A nanobody against Mucilaginibacter TonB

The target was the energy transducer TonB from Mucilaginibacter, possibly a single domain of it: MKYLLIIICAFTYTSAKAQTDTLTAADTAVYIAVQQPVEFPGGPEKLKTTVAKMVRYPADAREKRIQGKVIVSFIVEKDGKLTHLKILQHLSDDTDAEALRVVGNLPKWKPGVQSGKVIRQEWTVAVPFYLGEFKMF

The starting binder was a nanobody: QVKLQESGGGLVQPGGSLRLSCASSVPLNSNTEAGWYRQAPGKQRELVAGINSGRTTTYADSVKGRFTISRDDAKNTVFLQMNSLTTEDTAVYYCNALKERGFSYQVYWGQGTQVTVSS

Predicted structure:
């Protein structure tokens, strides 16, 4: 890991001759796995409680007892804003719309760091829709 | 491409039982949640049962006490035991897995198995 990160840094400054499959240091690149990943302020437990407090269960979904998780993907930008929100796991039109609203209104995240540089990173959040005593799932 | 494969569906009389199996080619481990969903014609897909890596379970109200979800991670298999079936349980049943990889979730669905409850 350390040697790969060092090599990537060196390649971005020194080598047009030694082209590899490693990522370039382009400002538009989106990273999947990095040395220091994105982080929600307060950590994963704070994210869970924040999402849970923000969700408004759609009335039609509640009446139809639609339950499950909506999975939303997005890019955490270098300034911590979330962009390119996309549903990876659908549940219903109403719950999907609510999940997008919730994720789109999250506070700024701490962006990821690769080789000492702040980068753009793809991330996902599960937005749960459960009724009654099983909300802890 | 197909990472989850359901089996065990079929035709059953009201009051009968079926056991659904979901074979996973994706490892079921501490980063995996699994579930069963169902979709009747003209209806939206709904969660039937879920199980996380710690074996905490959840059930739709309509199936509580009748259905049991379980998982065998050594065999990469998720099960749904369905007892006391009624015609309202008629649907295509889908296996689902959510796998945390690196810093993203990967979502897997099976192709579904038909369950038909009729006399």
């Amino acid at each position: 890991m350390k040697y790969l990160l060092i090599i990537i840094c060196a390649f971005t400054y020194t080598s047009a001759k030694a082209q590899t499959d490693t990522l370039t240091a382009a400002d538009t690149a989106v990273y999947i796995a990095v040395q220091q990943p994105v982080e929600f302020p307060g950590g994963p437990e704070k994210l869970k409680t924040t999402v849970a407090k923000m969700v408004r269960y759609p009335a039609d979904a509640r009446e139809k007892r639609i339950q499950g998780k909506v999975i939303v993907s997005f890019i955490v930008e270098k300034d911590g804003k979330l962009t390119h929100l996309k549903i990876l796991q659908h549940l219903s039109d109403d719950t999907d719309a609510e999940a997008l609203r919730v994720v789109g209104n999250l506070p700024k995240w701490k962006p990821g760091v690769q080789s000492g540089k702040v980068i753009r990173q793809e991330w996902t959040v599960a937005v749960p829709f459960y009724l009654g005593e099983f909300k802890m799932f | 491409q197909v990472k989850l494969q359901e089996s065990g569906g079929g035709l059953v009389q009201p009051g009968g039982s079926l056991r659904l199996s979901c074979a996973s080619s994706v490892p079921l481990n501490s980063n995996t949640e699994a579930g069963w969903y169902r979709q009747a014609p003209g209806k939206q897909r709904e969660l039937v049962a879920g199980i996380n890596s710690g074996r905490t379970t959840t059930y739709a109200d309509s199936v509580k006490g009748r259905f049991t979800i379980s998982r065998d991670d050594a065999k990469n298999t998720v099960f749904l035991q369905m007892n006391s079936l009624t015609t309202e349980d008629t649907a295509v049943y889908y296996c689902n897995a959510l796998k945390e990889r690196g810093f993203s979730y990967q979502v897997y669905w099976g192709q579904g198995t038909q369950v038909t409850v009729s006399s």

Numbering runs sequentially along each chain, not by an antibody scheme. The binder's CDR3 loop lay against target strands carrying K69, I71, Q89, W123 and T124, while its CDR2 and framework met target Y130, F134 and F137. All structures and binding changes here were computed, and none was measured in the lab. Below, mutated residues are the binder's and the residues they touch are the target's.

The first mutant combined G50E, N52S and S104D. G50 had grazed F137, N52 had rested on it, and S104 had brushed W123 and T124. With these in place, predicted binding was about the same as for the start, which remained the running best. In a shifted pose, E50 hydrogen-bonded to Y130 and D104 to T124, while S52 lost F137. Gains and losses may have cancelled.

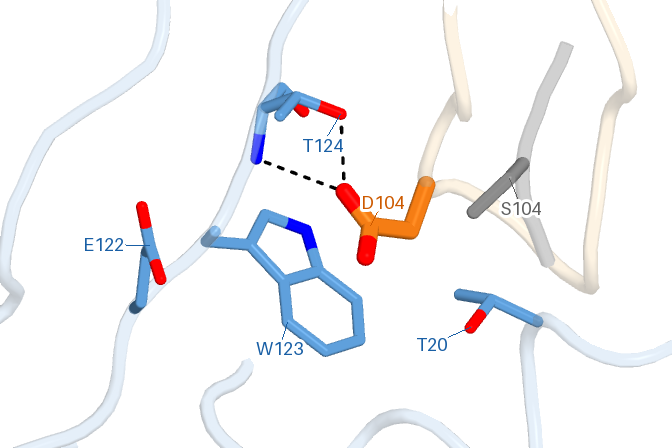
S104D beside target E122, W123 and T124, with the old side chain gray, the new one orange and target residues blue. Dashes in these pictures mark polar contacts in a single prediction; some don't hold up in repeat predictions, and the text doesn't count them.

Next came Y59F, G102D and F103G. Y59 had grazed Q67 and F134, G102 had no steady partner, and F103 had leaned on P37 and W123. This mutant was a far stronger predicted binder and became the running best. The new residues made only light contacts, but binder S104 now lay against W123 and hydrogen-bonded to T124. Trading a ring for flexible glycine may have let CDR3 settle against the strand, though no mutation was tested alone.

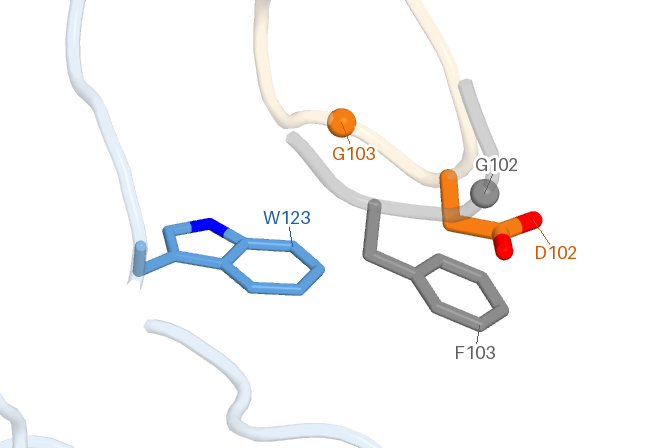
F103G and G102D near target W123, with the old binder laid onto the new pose.

G103F and Y105S replaced a glycine that brushed W123 and T124 and a tyrosine that covered I71 and A126, its backbone bonded to T124. The modelled interface became far weaker. In a different pose, F103 reached target L47, K48, V51 and P128, while S105 bonded to T124 without the tyrosine's packing. Moving the aromatic bulk probably redirected the loop.

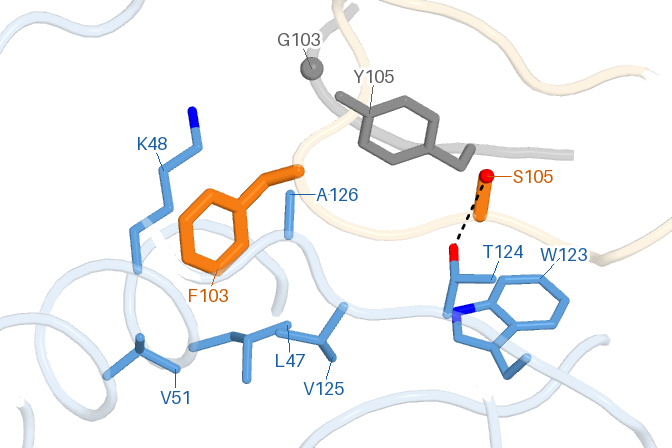
G103F and Y105S near target L47, K48, V51 and T124, with the old binder laid onto the new pose.

L98T, G103W and V107W followed. L98 had rested on K69 and I71, V107 on I71 and Q89, and G103 lightly on W123 and T124. Predicted engagement faded sharply. No reliable pose emerged, so contacts cannot explain this, though resizing both side chains over I71 may have spoiled their fit.

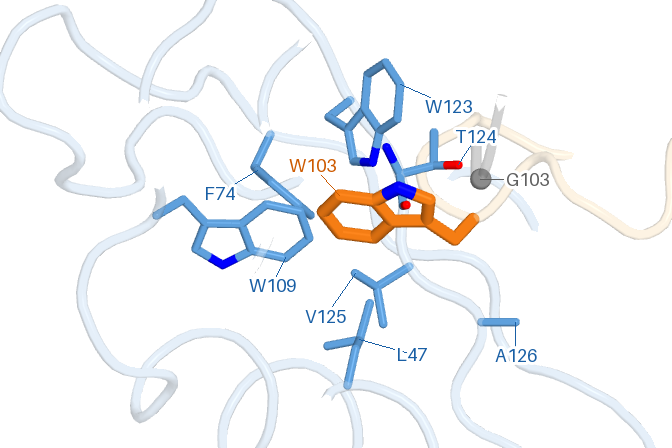
G103W near target W123 and T124, overlaid on the earlier pose.

T58F, N96M and D102W altered a threonine against F134 and F137, an asparagine hydrogen-bonded to Q89, and an aspartate grazing W123. With these in place, computed binding was far weaker than for the running best. The binder could not be placed confidently. Methionine cannot reproduce an amide's hydrogen bonding, which is one possible cause.

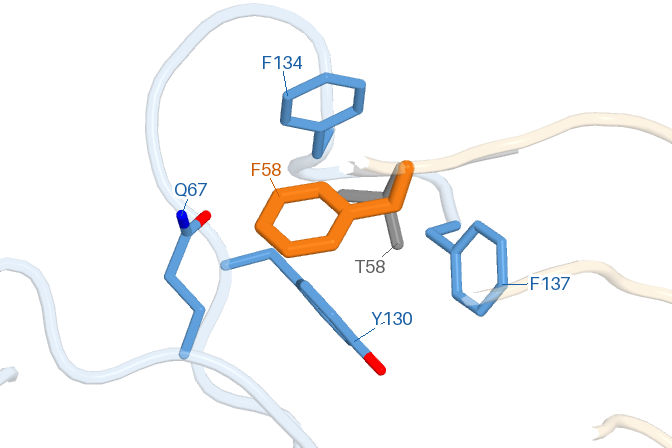
T58F near target Y130, F134 and F137, overlaid on the earlier pose.

G50L and S104F replaced the glycine grazing F137 and the serine that touched W123 and bonded to T124. This mutant was a stronger predicted binder and became the running best. L50 nestled against Y130, F134 and F137, F104 lay on W123 and T124, and binder L47 gained F134. Burying more nonpolar surface against these aromatic patches plausibly outweighed the serine's lost hydrogen bonds.

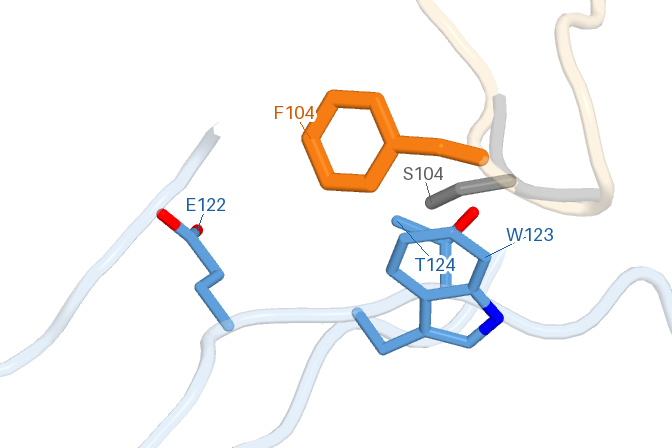
S104F beside target E122, W123 and T124.

L50M, F104H and Y105Q changed the leucine on that aromatic trio, the phenylalanine on W123 and T124, and the tyrosine on I71 and A126. The modelled interface became weaker. The pose shifted, and although H104 and Q105 kept their predecessors' partners, M50 made no steady contact and binder L47 lost Y130. Poorer nonpolar packing at both patches may explain the decline.

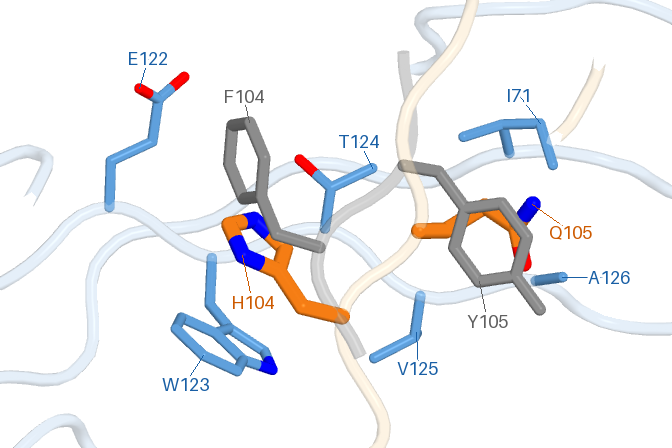
Y105Q and F104H beside target I71, W123, T124 and A126.

L50G, F104S and V107A trimmed side chains that had covered the aromatic trio, W123 and T124, and I71 and Q89, respectively. Predicted engagement fell steeply. G50 had no steady partner and A107 only brushed L88 and Q89. S104 regained a hydrogen bond to T124, apparently too little to repay the lost packing.

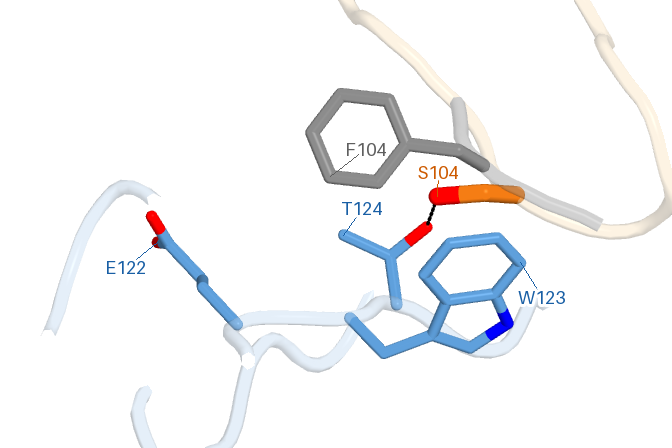
F104S beside target E122, W123 and T124.

L50M and L98F exchanged two leucines, one on the aromatic trio and one on K69 and I71. With both in place, computed binding was far weaker than for the running best. There was no trustworthy pose to interpret, but leucine's compact, branched shape may suit both sites better.

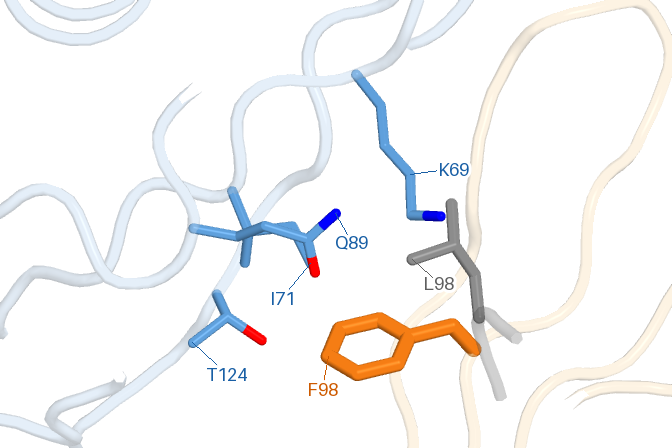
L98F near target K69, I71, Q89 and T124.

L50R and F59Y changed the leucine on the trio and a phenylalanine that just reached F134. Set against the running best, this mutant was a far weaker predicted binder. Its pose was uncertain. A long, charged arginine among aromatic rings seems the likelier cause, since position 59 had made little contact as either residue.

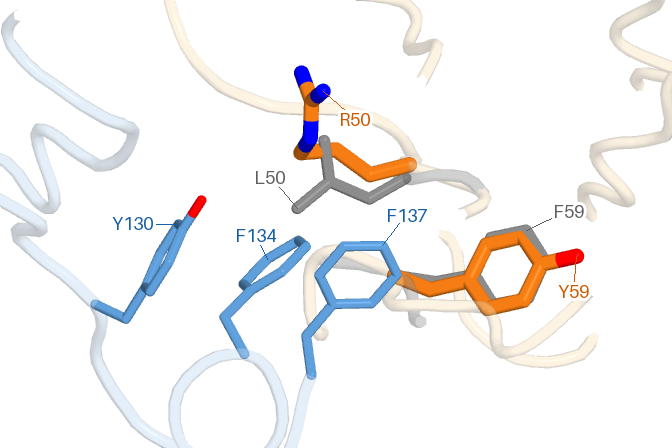
L50R and F59Y near target Y130, F134 and F137, overlaid on the earlier pose.

N96S and G103Q altered two hydrogen-bonding residues: N96 had bonded to Q89, and the G103 backbone, in this running best, to T124. The modelled interface became far weaker. No dependable pose resulted. Serine may have been too short to reach Q89, or glutamine may have disturbed the loop.

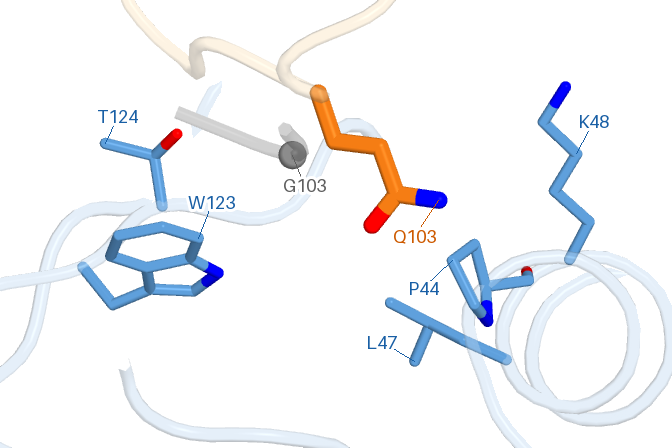
G103Q near target P44, W123 and T124, overlaid on the earlier pose.

T58V, D102V and F104Y came next. T58 had met F134 and F137, D102 had grazed W123, and F104 had covered W123 and T124. Predicted engagement faded. Yet those contacts persisted, and Y104 added a hydrogen bond to E122, so the contacts do not explain the loss.

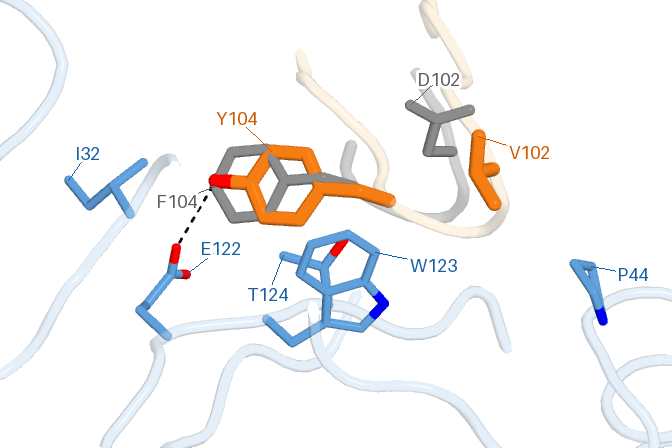
F104Y and D102V near target P44, E122, W123 and T124.

L98K, G103W and F104M replaced the leucine on K69 and I71, the glycine bonded to T124, and the ring on W123. With these in place, computed binding was far weaker. The pose was unresolved, but lysine beside target K69 could have been repelled, and tryptophan could have crowded the loop.

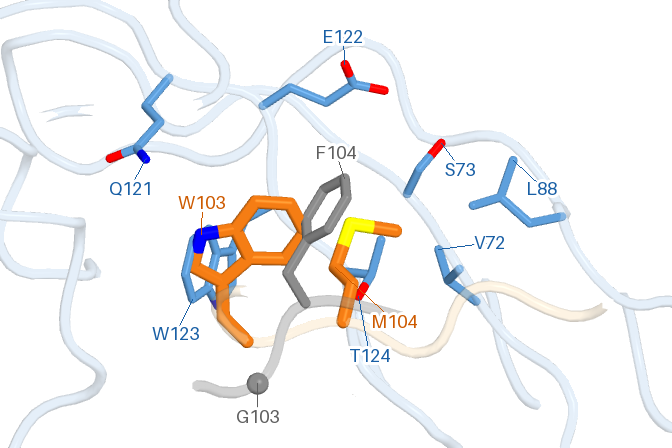
G103W and F104M near target E122, W123 and T124, overlaid on the earlier pose.

I51V and G103N changed an isoleucine that skimmed F137 and the glycine bonded to T124. This mutant was a far weaker predicted binder than the running best. The pose shifted, V51 had no steady contact, N103 met P44 instead of T124, and binder L47 lost Y130. Even a modest side chain at 103 may displace the loop.

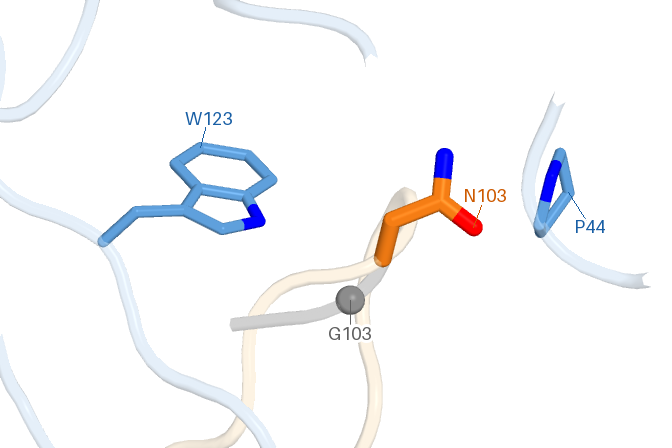
G103N near target P44 and W123.

L50F and F104Y enlarged the residues on the aromatic trio and on W123 and T124. The modelled interface became far weaker. Without a credible pose the cause is unclear, although a ring at 50 may be too bulky, and both mutants carrying Y104 lost ground.

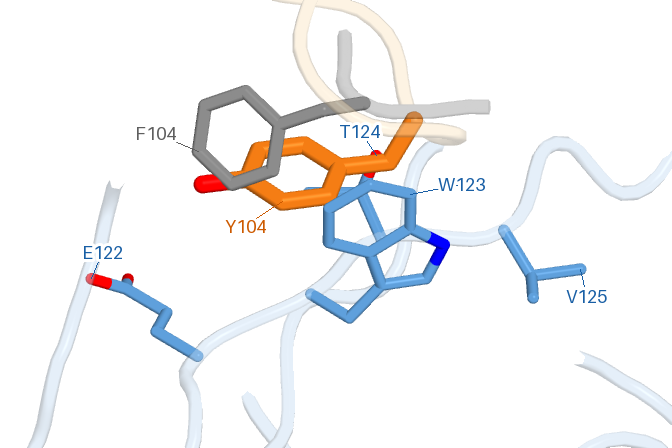
F104Y near target E122, W123 and T124, overlaid on the earlier pose.

L50G, T56S and Y105N replaced the leucine on the trio, a threonine grazing F137, and the tyrosine on I71 and A126. Predicted engagement dropped sharply. In a shifted pose, G50 lacked a steady partner, S56 brushed F134, and N105 kept only the backbone bond to T124. Lost packing at both sites was probably responsible.

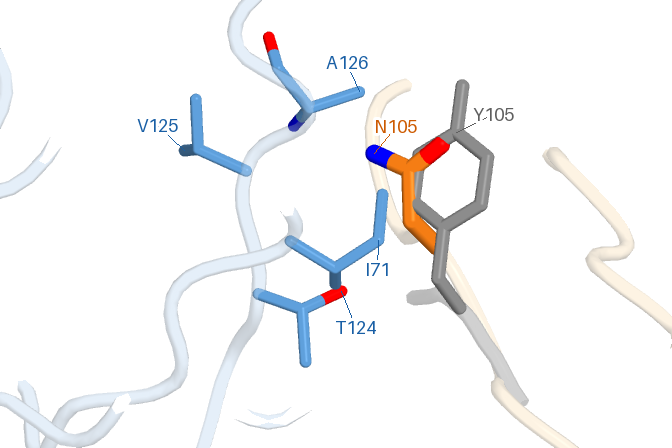
Y105N near target I71, T124 and A126.

The overall best design carried G50L, Y59F, G102D, F103G and S104F, and was predicted to bind far more strongly than the start, with a confidently modelled interface: QVKLQESGGGLVQPGGSLRLSCASSVPLNSNTEAGWYRQAPGKQRELVALINSGRTTTFADSVKGRFTISRDDAKNTVFLQMNSLTTEDTAVYYCNALKERDGFYQVYWGQGTQVTVSS

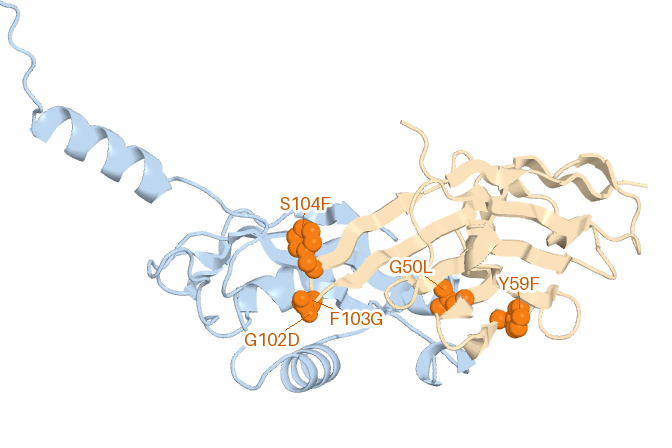
The final complex, with the target pale blue, the binder pale orange and side chains that differ from the start as orange spheres.

The predictions favor a binder that covers this target's nonpolar patches with closely fitting side chains. Against target Y130, F134 and F137, they favor leucine at 50, supported by binder L47, N52 and T58. Along the strands, they favor glycine at 103 with its backbone bonded to T124, phenylalanine at 104 on W123, and binder L98, Y105 and V107 around I71. Polar contacts complete the interface, with binder N96 and W109 bonding to target Q89, and binder E33 and K64 forming salt bridges with target K69 and E133.

The predictions disfavor adding a side chain at 103, replacing L50 with glycine, methionine, phenylalanine or arginine, making 104 or 105 more polar, and disturbing 96, 98 or 107. Because every mutant combined mutations, these preferences are inferences from recurring patterns rather than isolated effects.